# A nanobody against the helical face of an integrase domain

The target is an integrase DNA-binding domain-containing protein from Pseudomonadota, and the sequence used may be a single domain of it. The site is a largely helical surface that mixes charged and hydrophobic side chains.

Target sequence: MPLTDMEARAAKPREKEYKLTDVQGLYLLIKPSGSKRWYLKYRFAGKESRIALGAYPQVTLGKAREQRDSIKIMIRNGINPSKKREVEKQEAIAETLTFKKVARDWHASNKRWSEDH

The binder is a nanobody of 125 residues, numbered sequentially rather than by an antibody scheme.

Starting sequence: QVQLQESGGGLVQAGGSLRLSCAASGHTFSVFLMGWFRQAPGKEREFVGAISFSGSILSYADSVKDRFTISRDNAKNTVYLEMNNLKPEDTAVYYCAAGSFYYDSIPSARNYAYWGQGTQVTVSS

The predicted pose of the binder on its target:
Amino acid sequence: MPLTDMEARAAKPREKEYKLTDVQGLYLLIKPSGSKRWYLKYRFAGKESRIALGAYPQVTLGKAREQRDSIKIMIRNGINPSKKREVEKQEAIAETLTFKKVARDWHASNKRWSEDH
Amino acid sequence: QVQLQESGGGLVQAGGSLRLSCAASGHTFSVFLMGWFRQAPGKEREFVGAISFSGSILSYADSVKDRFTISRDNAKNTVYLEMNNLKPEDTAVYYCAAGSFYYDSIPSARNYAYWGQGTQVTVSS
Repeated sequence: MPLTDMEARAAKPREKEYKLTDVQGLYLLIKPSGSKRWYLKYRFAGKESRIALGAYPQVTLGKAREQRDSIKIMIRNGINPSKKREVEKQEAIAETLTFKKVARDWHASNKRWSEDH
Repeated sequence: QVQLQESGGGLVQAGGSLRLSCAASGHTFSVFLMGWFRQAPGKEREFVGAISFSGSILSYADSVKDRFTISRDNAKNTVYLEMNNLKPEDTAVYYCAAGSFYYDSIPSARNYAYWGQGTQVTVSS
């Protein structure tokens, strides 16, 4: 049966971690600490895996379901979701570092010019 | 894997309106979140707003809330930024951004792996 928002909100930590299962591989993991996190269980190239979709309640049931549906489209198109997430994370880091490098190189160039004069 | 192209920038008088477009191409099926950022001269890039694939996630920076509207045409893989009641402070290069995942809060640039070249918006007083 589909998970409800009331069930996700009301879930209490237990001695051991446990799952509240939605549909199509989406579940909420409740840890003894009280942490609630969304995961999507999926298969890719014959192997079962999971990918984290963020913390409840910041990521609502509706947002988690929307992210699930997007990831399932990737899988249908032959894209490994975990690998793509890692690549995108690295590209986002590289974009930030490129901006910092350009600013740093500009300052270094100006410093060298000042020292030569 | 995903290319973004902004258009619709230009010069506009204060109080005026302008509509920006961002066309996505490539592996657009993998895009979950599209957003707009802007960068004024000498300032850091600032979040403007974002929309999810379904349109159910819709978020705006406080500075543009109630003046700017983001919409999406999924058939055209295009996102729009409709800007109304423009102010000189809105003068900036506007960038379209996209990502396949939600890592952090919506305004975080860490959610966006793909970026366009930008389009200039200039608001004269």

All structures and outcomes here are computed; none comes from a binding experiment. Each design is built on and compared with the best so far, called the working design.

## CDR3 and its neighbors

Relative to the starting design, S100D+Y103I is predicted to strongly disfavor complex formation. Before the changes, binder Ser100 hydrogen-bonds to target Gln67 and Glu88, while binder Tyr103 rests against target Arg85 and Lys89. Afterward, no reliable pose emerges. An aspartate beside Glu88 could be repelled, but the loss of the tyrosine ring may also contribute.

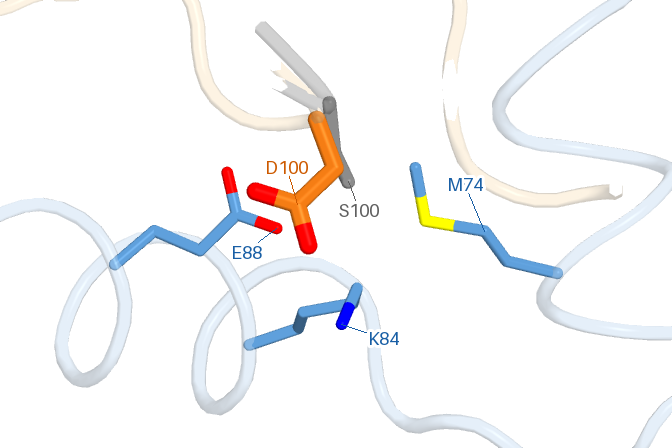
S100D, overlaid on the earlier pose near target Met74, Lys84 and Glu88, with the old side chain gray, the new one orange and target residues blue. Only one of the repeated predictions is pictured each time, with dashes for its possible hydrogen bonds; a bond that most other predictions lack is treated as absent in the text.

Predicted binding with F32Y+S100A holds, and the starting design stays in place. Binder Phe32 lies against target Glu66, Gln67 and Ser70, whereas Tyr32 hydrogen-bonds to target Lys84 and Glu88 in a shifted pose. Binder Ala100 makes no stable contact. The tyrosine's new bonds may compensate for those the serine made.

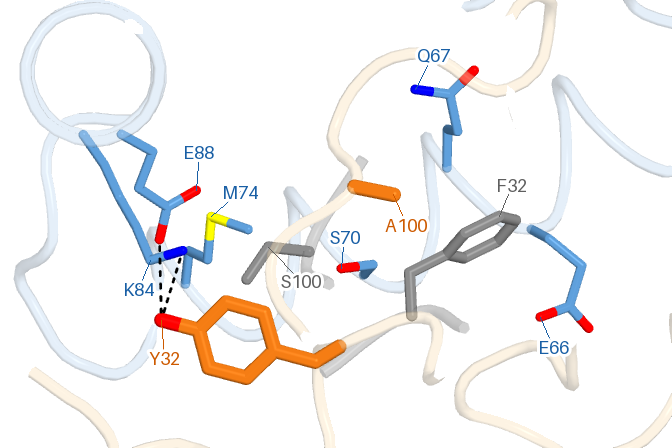
F32Y+S100A among target Glu66, Gln67, Ser70, Lys84 and Glu88.

F101E appears highly detrimental to modelled binding. Binder Phe101 nestles among target Ile71, Met74, Lys84, Arg85 and Glu88, and with glutamate there the binder cannot be placed confidently. The isoleucine, the methionine and the aliphatic stems of the charged residues probably form a nonpolar seat that suits a ring and penalizes a carboxylate.

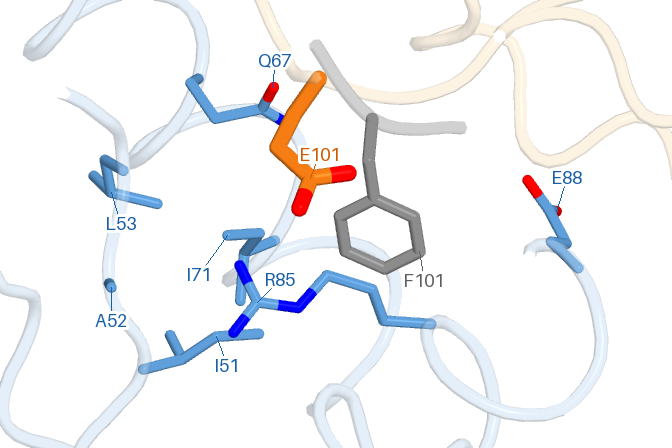
F101E, overlaid on the earlier pose near target Ile71, Arg85 and Glu88.

With G99A+F101G, the nanobody is expected to rank far below the working design as a binder. Binder Gly99 only grazes target Glu88, while glycine at 101 removes the whole ring from its seat, and the pose becomes uncertain. The missing ring is the likelier cause, though the added methyl at 99 is not tested separately.

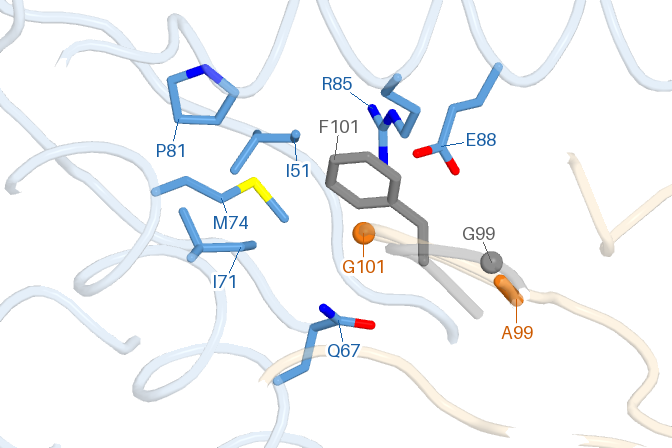
G99A+F101G, overlaid on the earlier pose near target Ile71, Met74 and Glu88.

Grafting I57D+Y103W onto the working design leaves its predicted grip about unchanged, and neither change is kept. Binder Asp57 touches target Lys63 as the isoleucine did, with no salt bridge evident. Binder Trp103 takes over the tyrosine's contacts with target Arg85 and Lys89, suggesting that either flat ring can lie along these long side chains.

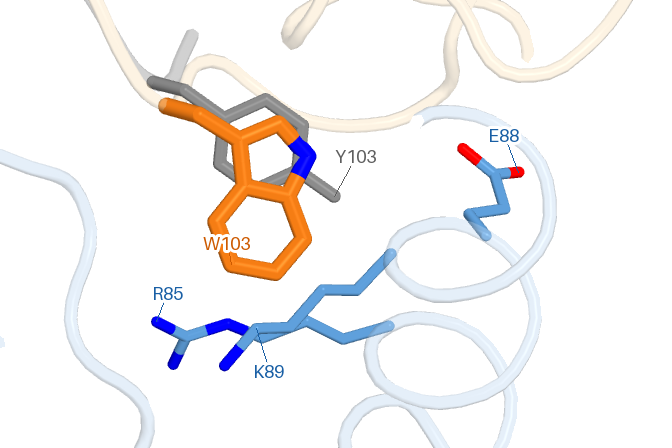
Y103W beside target Arg85, Glu88 and Lys89.

Relative to the working design, S100V is predicted to sharply disfavor complex formation. Binder Ser100 bonds to target Gln67 and Glu88 through its backbone and to Glu88 through its hydroxyl; valine yields no dependable pose. Since alanine also lacks the hydroxyl and is tolerated, at least alongside F32Y, valine's branched bulk may be part of the problem.

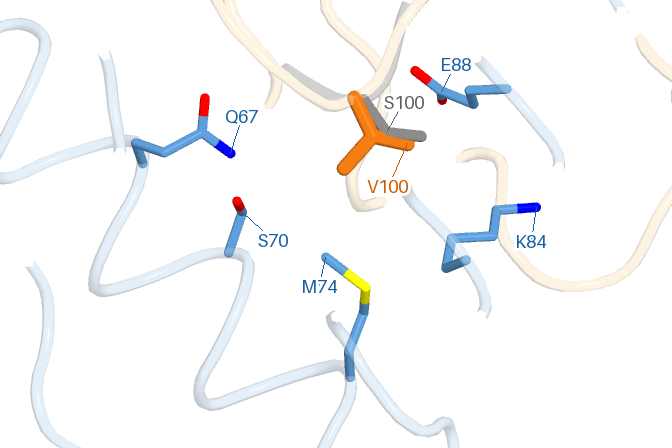
S100V among target Gln67, Ser70, Met74 and Glu88.

## The CDR1 and CDR2 loops

Computed binding with F29I worsens greatly. Binder Phe29 covers target Ile73, Asn77 and Ile79, but the isoleucine variant has no well-defined placement. Hydrophobicity alone seems insufficient here, and the ring's reach or flat shape may matter.

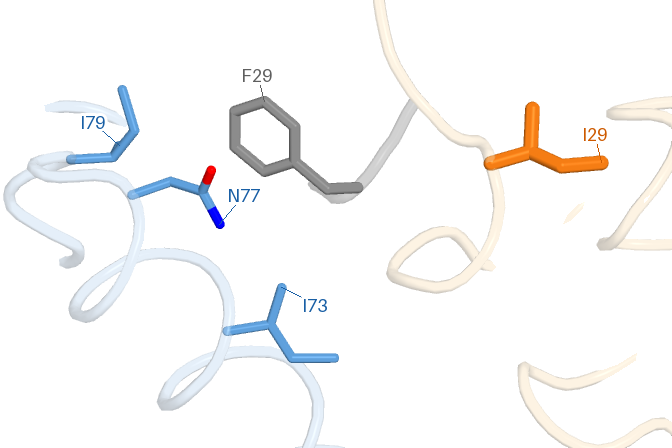
F29I, overlaid on the earlier pose near target Ile73, Asn77 and Ile79.

F53Y+Y114T appears severely detrimental to predicted binding. Binder Phe53 only brushes target Glu66, whereas binder Tyr114, in CDR3, hydrogen-bonds to target Lys84 and Glu88. The new contacts cannot be assigned. Threonine is probably too short to replace those bonds, although an effect of the hydroxyl at 53 cannot be excluded.

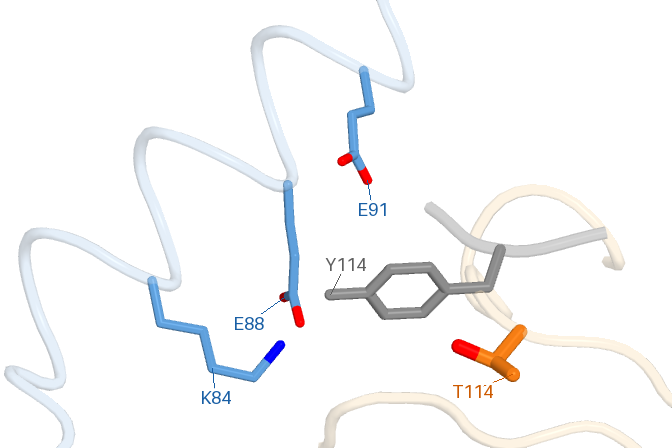
Y114T beside target Lys84, Glu88 and Glu91.

With S56Q, the nanobody is predicted to rank above the working design as a binder, and it takes over that role. Binder Gln56 keeps the serine's hydrogen bond to target Glu66 and also lies against that residue. The pose shifts: binder Thr28 meets target Ile79, and binder Val31 meets target Ile73 and Met74. Meanwhile, binder Phe29 leaves target Asn77 and Ile79, and binder Ser30 leaves target Lys84. The gain may owe as much to this reseating of CDR1 as to the longer side chain.

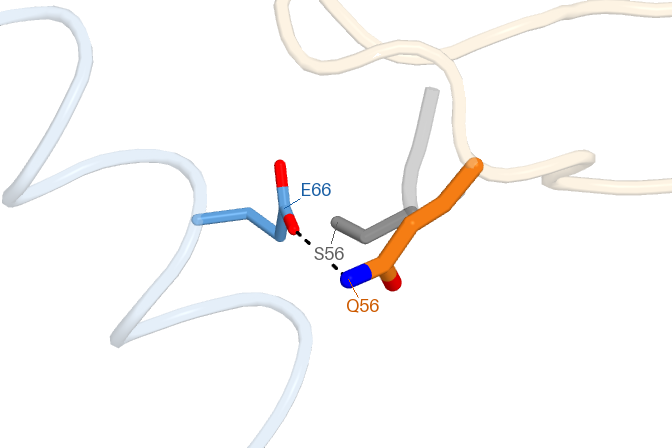
S56Q beside target Glu66, with the old binder overlaid on the new pose.

## The two ends of CDR3

Grafting S100E+Y114K onto the working design greatly loosens its modelled grip. Beforehand, binder Ser100 hydrogen-bonds to target Glu88, and binder Tyr114 leans on target Glu88 and Glu91; afterward, the pose is unresolved. A larger, acidic residue facing Glu88 is a plausible liability, as is losing the ring.

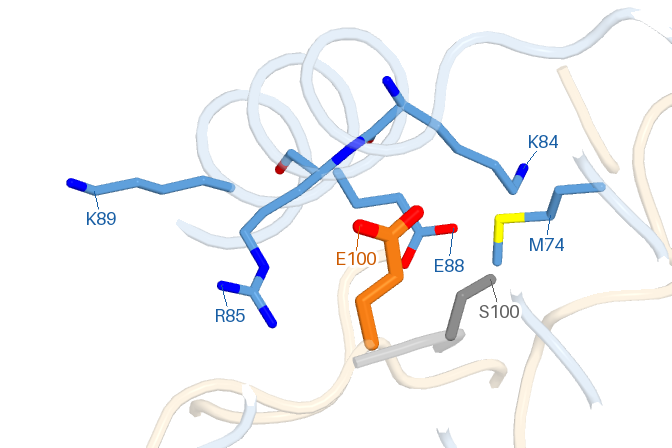
S100E, overlaid on the earlier pose near target Met74, Lys84 and Glu88.

Relative to the working design, R110G+Y114W is computed to strongly disfavor complex formation. Binder Arg110 only skims target Ala92 and Thr96, and the variant gives no trustworthy pose. Tryptophan may fit poorly where tyrosine lay against target Glu88 and Glu91, or glycine may make the loop too flexible.

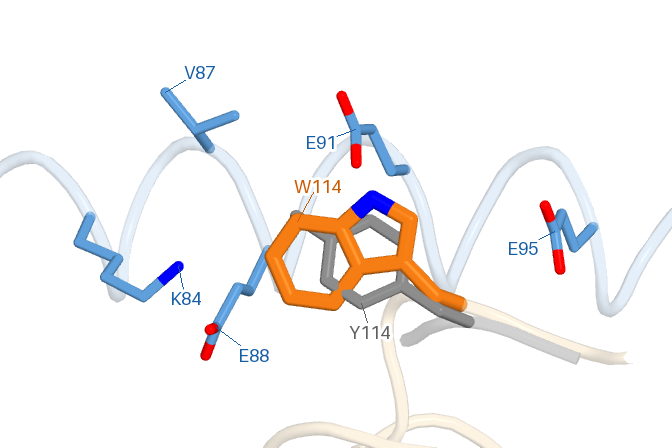
Y114W among target Lys84, Glu88, Glu91 and Glu95.

Predicted binding with R110E+Y114K worsens drastically. The same two binder positions change, and again no convincing arrangement replaces their contacts. Lysine might seem a natural partner for target Glu88 and Glu91, yet both designs carrying it fare badly. Each also introduces a glutamate, so lysine cannot take the blame alone.

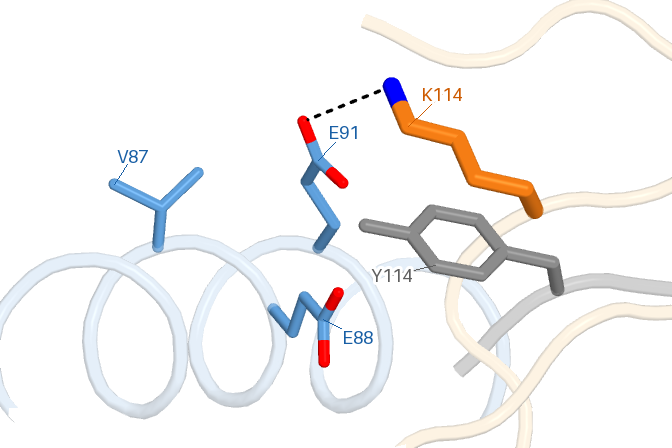
Y114K beside target Val87, Glu88 and Glu91.

V31L+G99R appears beneficial to predicted binding, and both changes join S56Q in the working design. Binder Leu31 retains valine's contacts with target Ile73 and Met74 and also reaches target Ser70. Binder Arg99, like the glycine, scarcely meets target Glu88, so no salt bridge explains the gain. As the pose shifts, binder Phe53, Ser100 and Phe101 engage target Gln67, while binder Thr28 leaves target Ile79 and Phe53 leaves target Asp69 and Ile73. Leucine may fill the hydrophobic patch better, but the two changes are not separated.

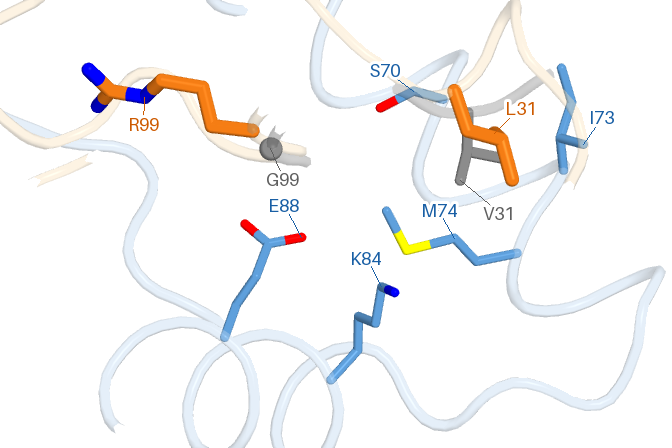
V31L+G99R with target Ser70, Ile73, Met74 and Glu88.

## CDR2 and the middle of CDR3

With S54R+F101E, the nanobody is expected to fall far below the working design as a binder. The changes remove binder Ser54, a hydrogen-bond partner of target Glu66, and the ring seated against target Ile71 and Met74. No clear pose remains. F101E was very damaging by itself earlier, so this result says little about arginine at 54.

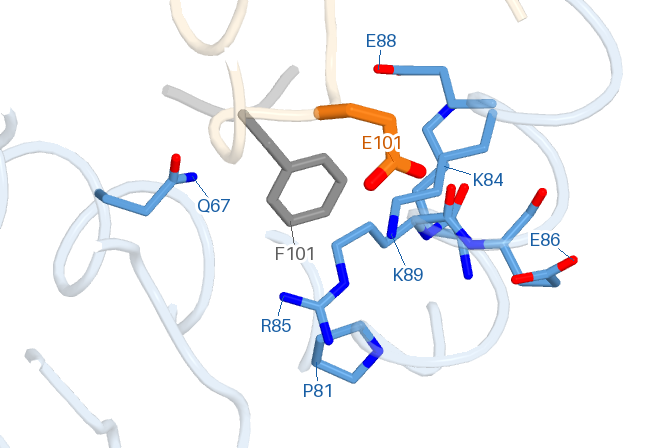
F101E, overlaid on the earlier pose near target Gln67, Lys84, Arg85 and Glu88.

Grafting Q56S+I106A onto the working design improves its predicted grip, and both changes are kept. By now binder Gln56 has no stable contact, and restoring serine recovers the hydrogen bond to target Glu66. The backbones of binder Phe53 and Ser54 also gain bonds to Glu66, while binder Tyr102 loses one and the framework loses contact with target Phe99. Neither isoleucine nor alanine at binder position 106 steadily touches the target. Serine may let CDR2 close around the glutamate in this pose, though Ala106 could help indirectly.

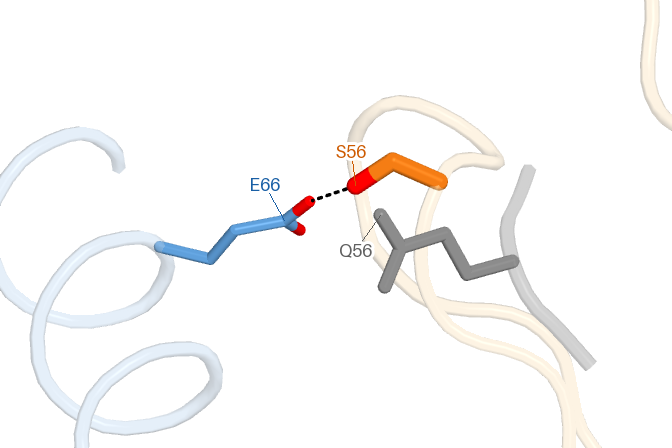
Q56S beside target Glu66.

Relative to the working design, S52N+S54T is predicted to disfavor complex formation. Binder Asn52 preserves the hydrogen bond to target Glu66, but binder Thr54 loses the serine's hold on it. Binder Phe53 and Ser56 lose their bonds to Glu66 too, although binder Tyr102 regains one. The larger side chains probably disturb a closely spaced set of donors.

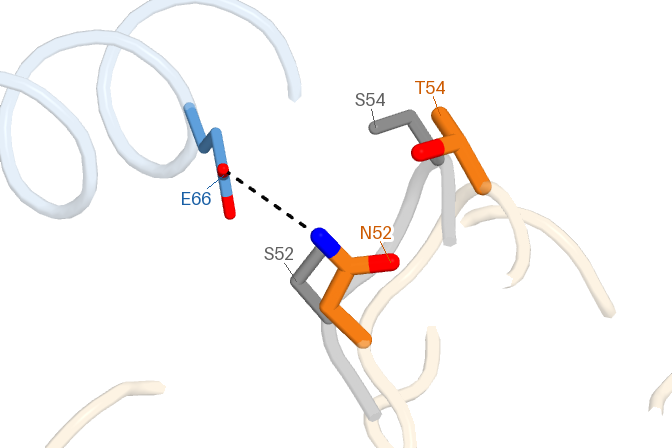
S52N+S54T beside target Glu66.

Modelled binding with Y102I worsens, so the working design stands. Binder Ile102 keeps the tyrosine's contact with target Lys63 and its backbone bond to target Gln67, but no longer lies against Gln67. That lost surface may explain the decline, despite a regained contact between binder Arg45 and target Phe99.

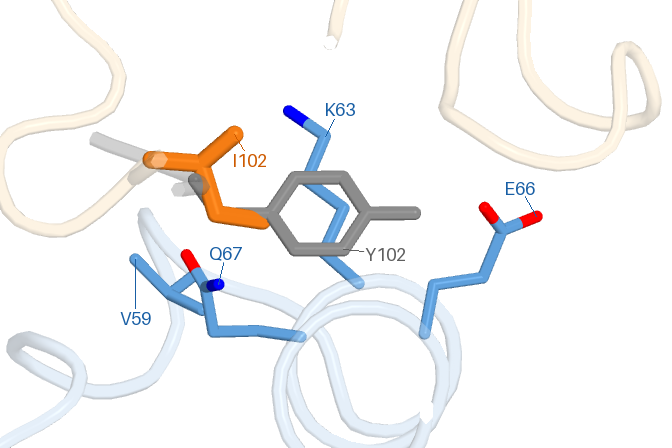
Y102I among target Val59, Lys63, Glu66 and Gln67.

## The interface as a whole

The best design overall carries V31L+G99R+I106A, with position 56 back to serine. It is predicted to be a far better binder than the starting design, and its interface is modelled with confidence.

Final sequence: QVQLQESGGGLVQAGGSLRLSCAASGHTFSLFLMGWFRQAPGKEREFVGAISFSGSILSYADSVKDRFTISRDNAKNTVYLEMNNLKPEDTAVYYCAARSFYYDSAPSARNYAYWGQGTQVTVSS

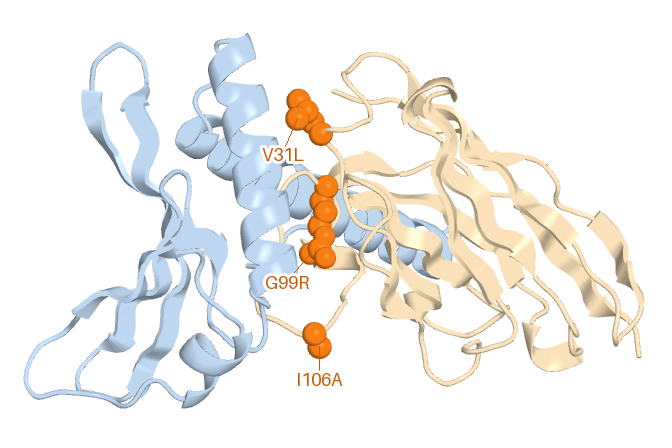
The final complex, with the target pale blue, the binder pale orange and the side chains that differ from the start as orange spheres.

The predictions favor a binder that sets Phe101 against target Ile71 and Met74 and Tyr102 against target Lys63 and Gln67. They favor small hydrogen-bond donors facing the target's glutamates: binder serines at 52, 54 and 56 around Glu66, and at 100 beside Glu88. Binder Leu31, favored together with Arg99, covers target Ile73 and Met74. Binder Asp104, never varied, adds a salt bridge to target Arg37.

The predictions also favor keeping binder Phe29, although it is not among the final contacts, and Tyr114, although its replacements all came with other changes. Position 103 seems to accept tyrosine or tryptophan. The changes to avoid are those that remove the rings at 101 or 102, put branched or acidic side chains at 100, or enlarge the serines at 52 and 54 together.